Side chain swaps in a nanobody designed against holo-[acyl-carrier-protein] synthase

The target is this enzyme from Actinomycetes, possibly just one domain of it: MNASLLRVGVDMVNIRELANMLETSETTFLDSCWTEAEQTYCAGSVPRLAARWAAKEAAMKALGHGLGEVDPLDIEVQAVEGEAPTLHLRASAAAYAAEAEINSLALSLTHETDFALAFVVALGAGAISESPAQTAVRLAVTDGFPTREPGSTTTPLVTP

The starting nanobody (VHH) is: EVQLVESGGGLVQAGGSLRLSCAASGSISGLSNMRWYRQAPGKQRELVASIRVSGRTNYVDSVKGRFTISRDNAENTLYLQMNSLKPEDTAVYYCWDLLLFLRIGVYWGQGTQVTVSS

Predicted complex (target, then binder):
């Protein structure tokens, strides 16, 4: 396993502002930015839609490529009731992840009354600068990434 | 200020063809998800066709095989080739762009009138 490079993206979405954009755009915004599966899962819940929009924006920040380069429909938040959500990248988003040599993504989502927030961590090839303590921990757990954590998931983009 | 301007409409007999264009009145940076909508008198605006950043296209069933959406990336111009036109295609046609929507909110231009006589 090569040394890893961490990339992060975070985004926060005002739920009321998103509701207004959805309401005034008929179905145009919804159909352009959320996949059919996401729309089905969210079932019209604006907080859930806002969390997915935040996740797409956070993913684009972690990729280093935004709207105009990455199609929001190519970043899909996948969820099953009772399980942590995951990210699935395809086409334009997957291509940029491959270019950046990203091989894992983790996603955490939350929302409250006013805001939804998403945090994306991407892990891939590259050199990182570690403290002596971090180096010792990594050597002790060679061959493994952190396993499942509450509210967080890892989505491999490229599997050897 | 950037606005989308639709053109290419007109009066045409059933079975005829028209090509609609949509261009920005200023510069539009980047490729975006773009769409054609239409609105007949007394009806709600409806989706006709869409084209994604990847170039993938989708059509409403009533126009499949007759209409073709395309985009000239060098000119940042969206097109709708409309063949085998029917009277029920009579409407004002509008284009829509995701990046413009995200920047300025809902904006519909004047559109371009397509009238198909029997």
């Amino acid at each position: 396993m090569n040394a890893s490079l961490l990339r992060v993206g975070v985004d926060m979405v005002n739920i009321r502002e998103l509701a207004n954009m959805l309401e005034t755009s008929e179905t145009t915004f919804l159909d352009s930015c959320w996949t059919e599966a996401e729309q089905t899962y969210c079932a019209g819940s604006v907080p859930r839609l806002a969390a997915r929009w935040a996740a797409k924006e956070a993913a684009m920040k972690a990729l280093g490529h935004g709207l105009g380069e990455v199609d929001p429909l190519d970043i899909e938040v996948q969820a099953v009731e009772g399980e942590a959500p995951t990210l699935h990248l395809r086409a334009s988003a997957a291509a940029y992840a491959a270019e950046a040599e990203i091989n894992s993504l983790a996603l955490s989502l939350t929302h409250e009354t006013d805001f939804a927030l998403a945090f994306v961590v991407a892990l891939g090839a590259g050199a990182i600068s570690e403290s002596p303590a971090q180096t010792a921990v990594r050597l002790a757990v060679t061959d493994g990434f952190p396993t499942r954590e509450p509210g967080s998931t890892t989505t491999p983009l490229v599997t050897p | 200020e950037v606005q989308l301007v639709e053109s290419g409409g007109g009066l045409v007999q059933a079975g005829g063809s028209l090509r609609l264009s949509c261009a920005a009145s200023g510069s539009i940076s980047g490729l975006s998800n773009m769409r054609w909508y239409r609105q007949a008198p007394g009806k709600q605006r409806e989706l006709v066709a869409s084209i994604r950043v990847s170039g993938r296209t989708n059509y409403v069933d009533s126009v499949k095989g007759r209409f073709t959406i395309s985009r000239d990336n060098a000119e940042n111009t969206l097109y709708l080739q409309m063949n085998s036109l029917k009277p029920e295609d009579t409407a004002v046609y509008y284009c829509w762009d995701l990046l413009l929507f995200l920047r300025i909110g809902v904006y519909w231009g004047q559109g371009t009138q397509v009238t198909v006589s029997s």

The site combines a mostly helical stretch of the target, from Met21 to Cys33, with Trp53 and a segment from Leu67 to Asp74 that begins as a loop. It offers both nonpolar side chains and acidic ones. Numbering is sequential along each chain, with no antibody scheme applied. All structures here are computer predictions, and each swap's effect is inferred from them, not measured.

Each candidate is built on, and compared with, the best design so far, which I call the reference. Swaps are always in the binder.

We begin with Leu102Asn in CDR3, which ranks far worse. The leucine rests against the target's Phe29, Trp53 and Leu67, whereas the asparagine version cannot be placed reliably on the target. An amide needs hydrogen bond partners, and this greasy patch probably offers too few to repay the cost of leaving water.

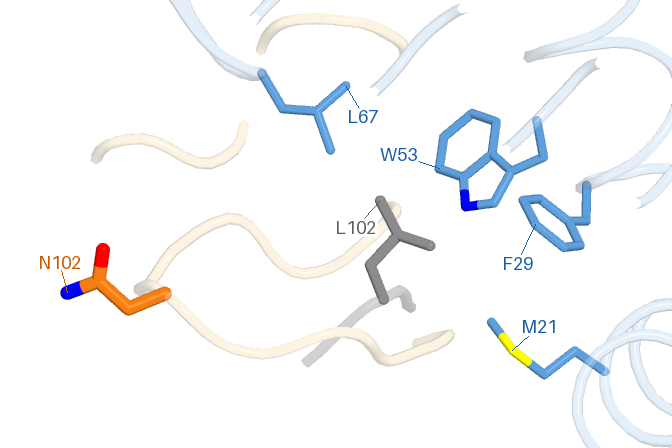
Leu102Asn laid onto the reference pose near target Met21, Phe29, Trp53 and Leu67, with the old side chain gray, the new one orange and target residues blue. Each close-up shows one of several predicted models, with close polar atoms joined by dashes; some don't hold up in repeat predictions, and the text doesn't count them.

Combining Leu98Phe and Leu102Lys in CDR3 is heavily disfavored by the calculation. Binder Leu98 normally lies against target Cys33 and Pro72, but this candidate yields no trustworthy arrangement. A charge at 102 would suit the nonpolar patch poorly, and a ring at 98 might be too bulky, though the two effects cannot be separated.

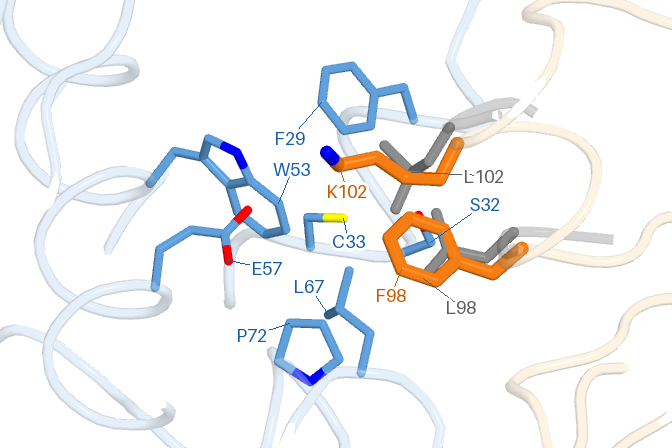
Leu98Phe and Leu102Lys with target Phe29, Cys33, Trp53, Leu67 and Pro72.

With Ile104Arg, also in CDR3, predicted binding is stronger. Neither side chain keeps a stable hold on the target. Elsewhere, the binder's framework Arg45 gains a salt bridge to target Glu26, while binder Val106 leaves target Thr24. Arginine may suit an exposed position near an acidic surface, but its own contacts do not explain the gain. Arg104 is carried into the new reference.

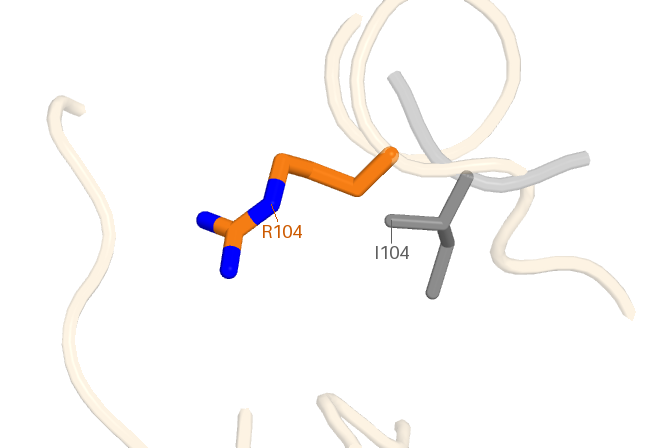
Ile104Arg, with no target residue near enough to draw.

Next come Arg35Asn in CDR1 and Trp96His in CDR3, which together rank much worse. Arg35 lies against target Asp31 and Ser32, hydrogen bonding to the backbone of the former and to the latter, while the short asparagine only grazes Ser32. Trp96 covers target Thr28, Phe29 and Ser32, of which histidine keeps just Thr28. The salt bridge from binder Arg52 to target Asp74 also goes. Both replacements seem too small to reach across this helix, and either could account for the drop.

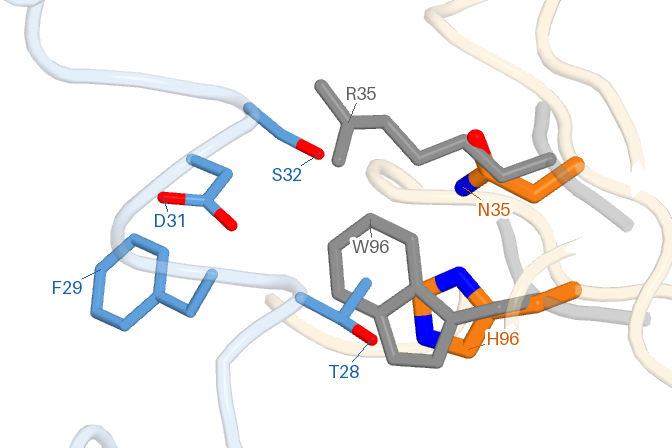
Arg35Asn and Trp96His beside target Thr28, Phe29, Asp31 and Ser32.

Leu99Ile in CDR3 weakens predicted binding. Both isomers touch target Leu67, so the visible differences lie further off. Binder Ser32 and Val106 pick up contacts, but the salt bridges to target Glu26 and Asp74 disappear, as does the contact of binder Trp96 with target Phe29. Isoleucine branches closer to the backbone, which may nudge the loop into a poorer fit.

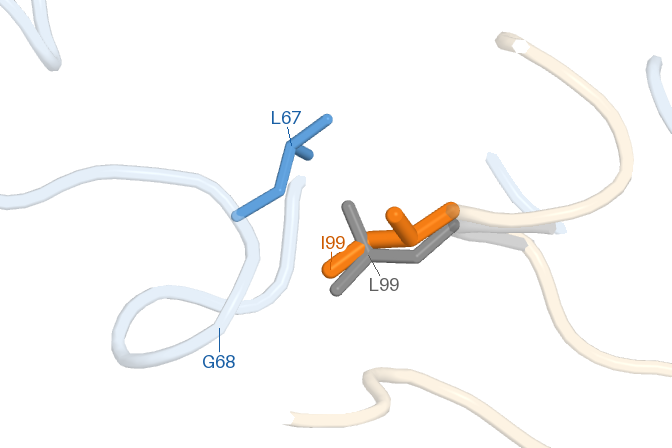
Leu99Ile next to target Leu67 and Gly68.

The calculation disfavors Val53Lys in CDR2. Valine sits against target Gly68, Glu69 and Asp71. Lysine touches only Gly68, hydrogen bonding to its backbone, and forms no salt bridge with either acid. Binder Tyr37 also loses its hydrogen bond to target Thr28. A compact side chain apparently fits this loop better than a long one, even one of complementary charge.

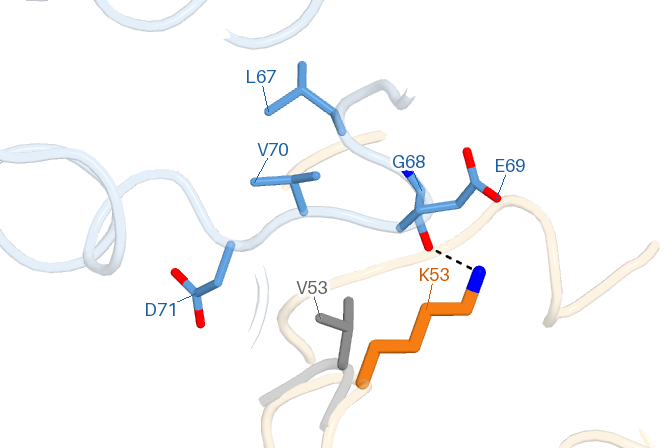
Val53Lys along the target loop from Leu67 to Asp71.

For Asn33Arg in CDR1, predicted binding is much weaker. Asparagine hydrogen bonds to target Asp71. Arginine makes a salt bridge there, and also leans on target Ser32 and bonds to its backbone. That sounds attractive, but binder Arg35 loses its grip on target Asp31, and binder Val53 comes off Asp71. My reading is that the long cation wins its contacts at its neighbors' expense.

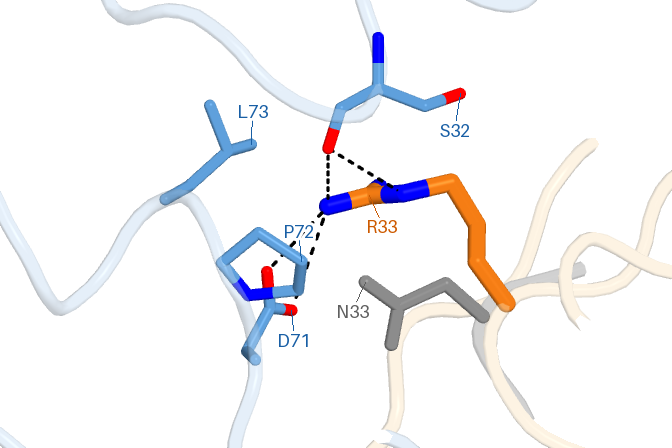
Asn33Arg among target Ser32, Asp71, Pro72 and Leu73.

Phe101Tyr in CDR3 ranks worse. The ring still lies on target Met21, Ser25 and Phe29, and the added hydroxyl brings a hydrogen bond to the Met21 backbone. Meanwhile, binder Arg35 lets go of target Asp31, and the bridge from binder Arg45 to target Glu26 breaks. Accommodating the hydroxyl may shift the binder enough to cost more than the bond returns.

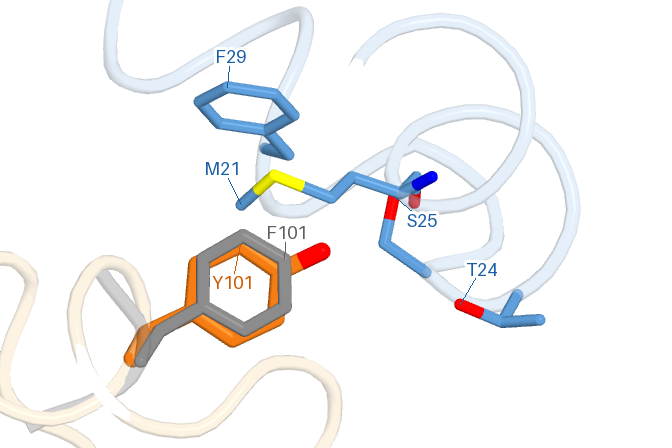
Phe101Tyr against target Met21, Thr24, Ser25 and Phe29.

Met34Gln in CDR1 is favored by the calculation. Neither residue has a lasting target contact, so any effect is presumably indirect, perhaps through the shape of the loop. Binder Leu31 gains a backbone-to-backbone hydrogen bond with target Gly68, binder Asn33 bonds to the backbone of target Ser32, and binder Leu98 touches that serine. A few packing contacts lapse in exchange, including Leu98 on target Phe29. The reference now includes Gln34.

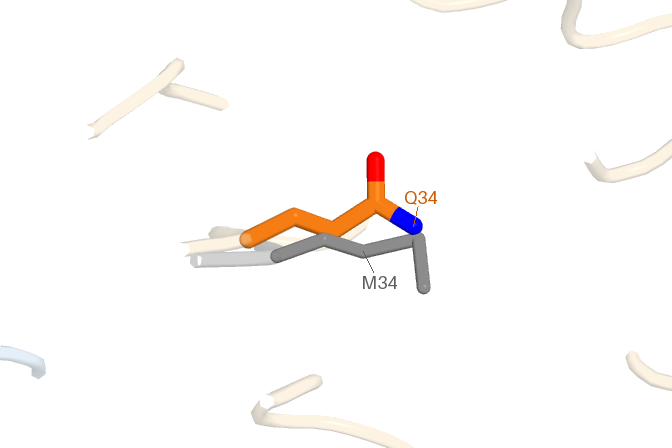
Met34Gln, with no target residue within drawing range.

Leu31Gly in CDR1 gives weaker predicted binding. The backbone hydrogen bond to target Gly68 fades to a glancing contact, and binder Asn33 loses its bond to the target's Ser32 backbone. Glycine has the atoms needed for a backbone bond, but its flexibility probably makes it worse than leucine at holding them in position.

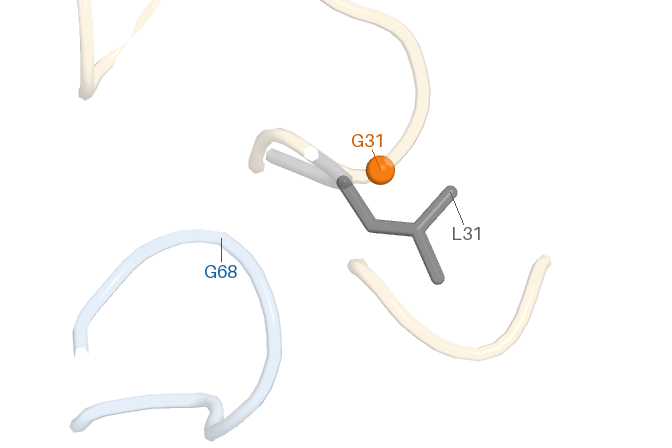
Leu31Gly opposite target Gly68.

The pairing of Asn33His in CDR1 with Tyr107Lys in CDR3 ranks better. Histidine gives up asparagine's hydrogen bond to target Asp71, keeps the one to the target's Ser32 backbone, and rests against that serine. Asp71 is now touched by binder Arg52 and hydrogen bonded by the backbone of binder Val53. At 107, lysine preserves tyrosine's contact with target Thr24 and adds a hydrogen bond to it. Either swap could be responsible, and both pass into the reference.

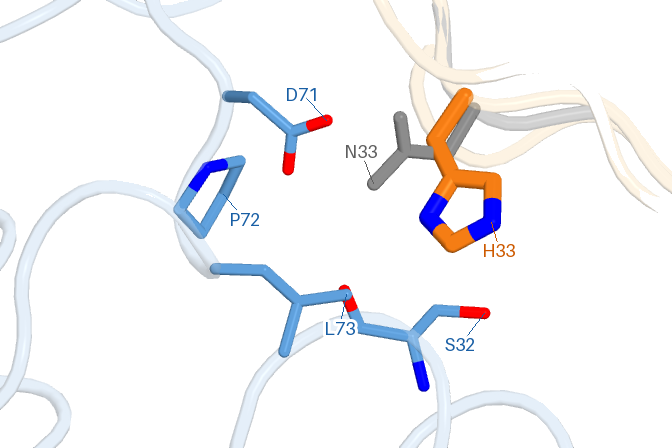
Asn33His near target Ser32, Asp71, Pro72 and Leu73.

Tried on this updated reference, Leu102Asn again makes predicted binding far weaker. The leucine still covers target Phe29, Trp53 and Leu67, and without it there is once more no dependable placement of the binder. The gains elsewhere apparently cannot make up for a polar residue on this patch.

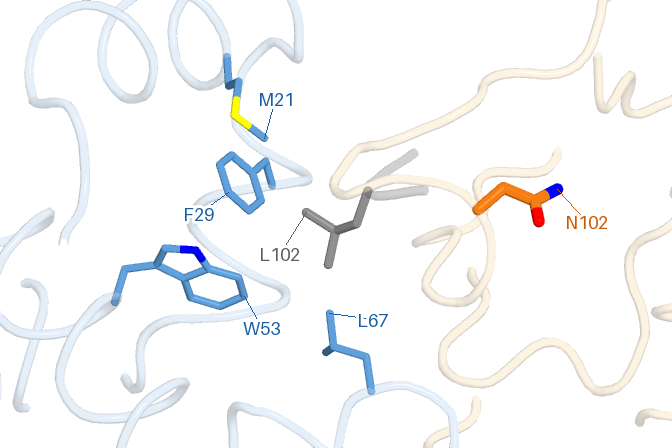
Leu102Asn overlaid on the updated reference pose, with target Met21, Phe29, Trp53 and Leu67.

Gly30Pro with Leu31Val, both in CDR1, is disfavored. Proline presses on target Gly68, which glycine only brushes, but valine loses the backbone hydrogen bond that leucine makes there. Binder Leu99 also leaves Gly68, and binder Val53 drops its bond to target Asp71. Both new residues restrict the backbone, so either might steer the loop away from its hydrogen bonding geometry.

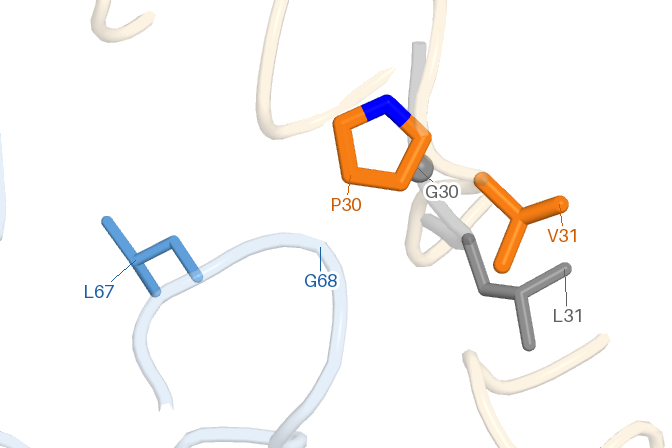
Gly30Pro and Leu31Val by target Leu67 and Gly68.

Leu98Arg plus Lys107Gly, both in CDR3, ranks far worse. Arginine keeps leucine's contacts with target Cys33 and Pro72, bonds to the target's Ser32 backbone and forms a salt bridge with Asp71. Glycine gives up lysine's hold on target Thr24. The binder shifts as a whole, and its Arg52 and Val53 lose contacts with Asp71 while its Arg35 loses the bond to target Asp31. The pattern resembles Asn33Arg, although the missing lysine could matter just as much.

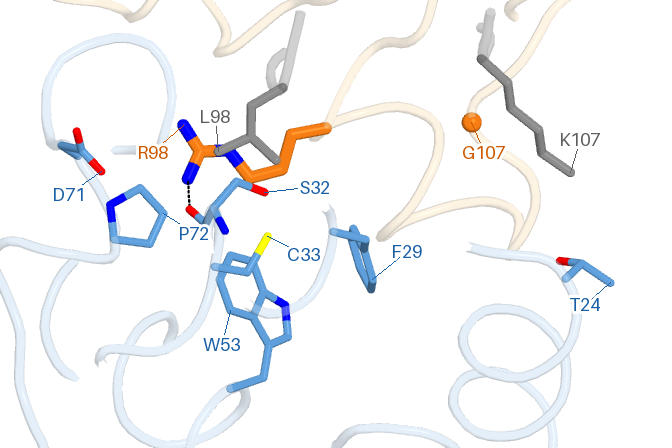
Leu98Arg and Lys107Gly with target Thr24, Ser32, Cys33, Asp71 and Pro72.

His33Lys in CDR1 is strongly disfavored. Lysine retains the bond to the target's Ser32 backbone, but trades histidine's packing on that serine for contact and a salt bridge with target Asp71. Binder Arg52 stops packing against target Asp71 and Leu73, and binder Leu31 loses its bond to target Gly68. As with arginine here, a long cation seems to crowd a spot that Arg52 already serves.

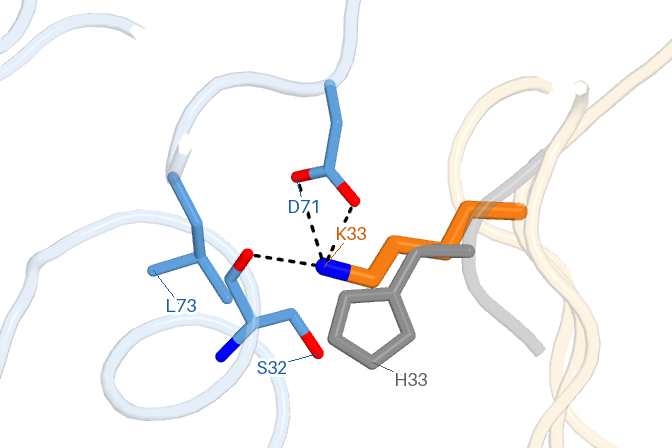
His33Lys between target Ser32, Asp71 and Leu73.

Leu98Ile in CDR3 leaves predicted binding about the same. Isoleucine keeps target Ser32 and Cys33 and exchanges Pro72 for Phe29, which binder Trp96 stops touching. This looks like an even trade between similar aliphatic shapes, and the reference keeps its leucine.

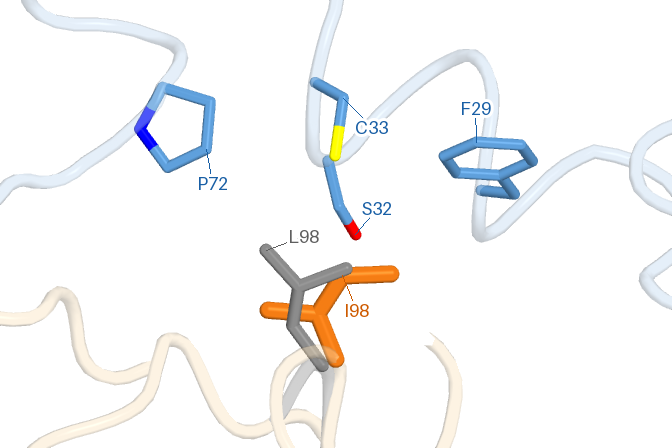
Leu98Ile with target Phe29, Ser32, Cys33 and Pro72.

With Phe101Leu in CDR3, the design ranks much worse. Phenylalanine spans target Met21, Ser25 and Phe29, but leucine reaches only Phe29. Binder Tyr37 and Val53 also lose their hydrogen bonds to target Thr28 and Asp71. Taken with the tyrosine result, this suggests that the position needs the breadth of a ring without an added polar tip.

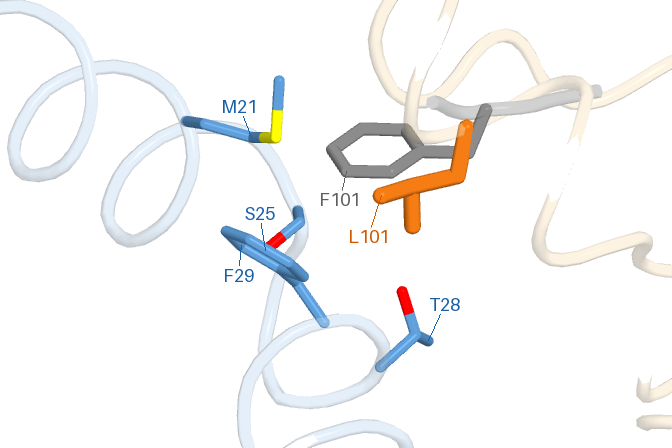
Phe101Leu facing target Met21, Ser25, Thr28 and Phe29.

The best design overall carries Asn33His, Met34Gln, Ile104Arg and Tyr107Lys. It ranks far better than the start, and its interface is predicted with confidence: EVQLVESGGGLVQAGGSLRLSCAASGSISGLSHQRWYRQAPGKQRELVASIRVSGRTNYVDSVKGRFTISRDNAENTLYLQMNSLKPEDTAVYYCWDLLLFLRRGVKWGQGTQVTVSS

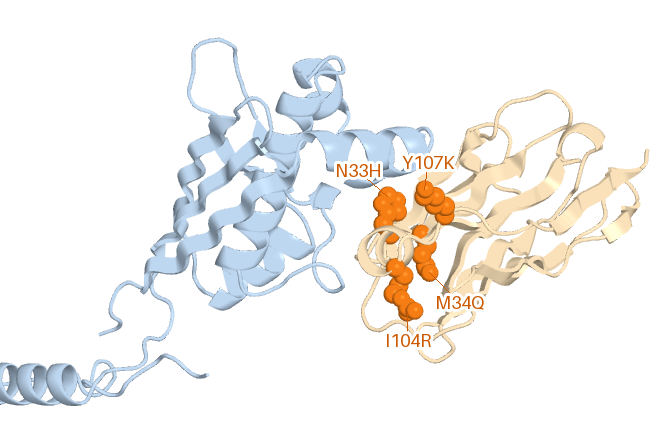
The whole final complex, with the target pale blue, the binder pale orange and the side chains that differ from the start as orange spheres.

So what does this target want? The predictions favor a nonpolar CDR3 core, with Leu102 on target Phe29, Trp53 and Leu67, Phe101 on target Met21, Ser25 and Phe29, and Leu99 on target Leu67. Position 98 accepts leucine or isoleucine. Beside them, the calculation prefers the large binder residues Arg35 and Trp96 along the target helix from Thr28 to Ser32, though they are tested only as a pair.

Around that core, the favored design uses binder Leu31 for a backbone bond to target Gly68, a compact Val53 at target Asp71, and His33 and Lys107, again judged together, at target Ser32 and Thr24. Binder Arg45 pairs with target Glu26, and Arg52 with Asp71 and Asp74, although neither is varied. Gln34 and Arg104 are favored without steadily touching the target, so positions outside the contact surface deserve attention too.

The predictions argue against polar residues at binder position 102, leucine or tyrosine at 101, isoleucine at 99, glycine at 31, and long cations at 33 or 53. Above all, they discourage chasing another salt bridge to target Asp71, since each candidate that adds one loses neighboring contacts and ranks far worse.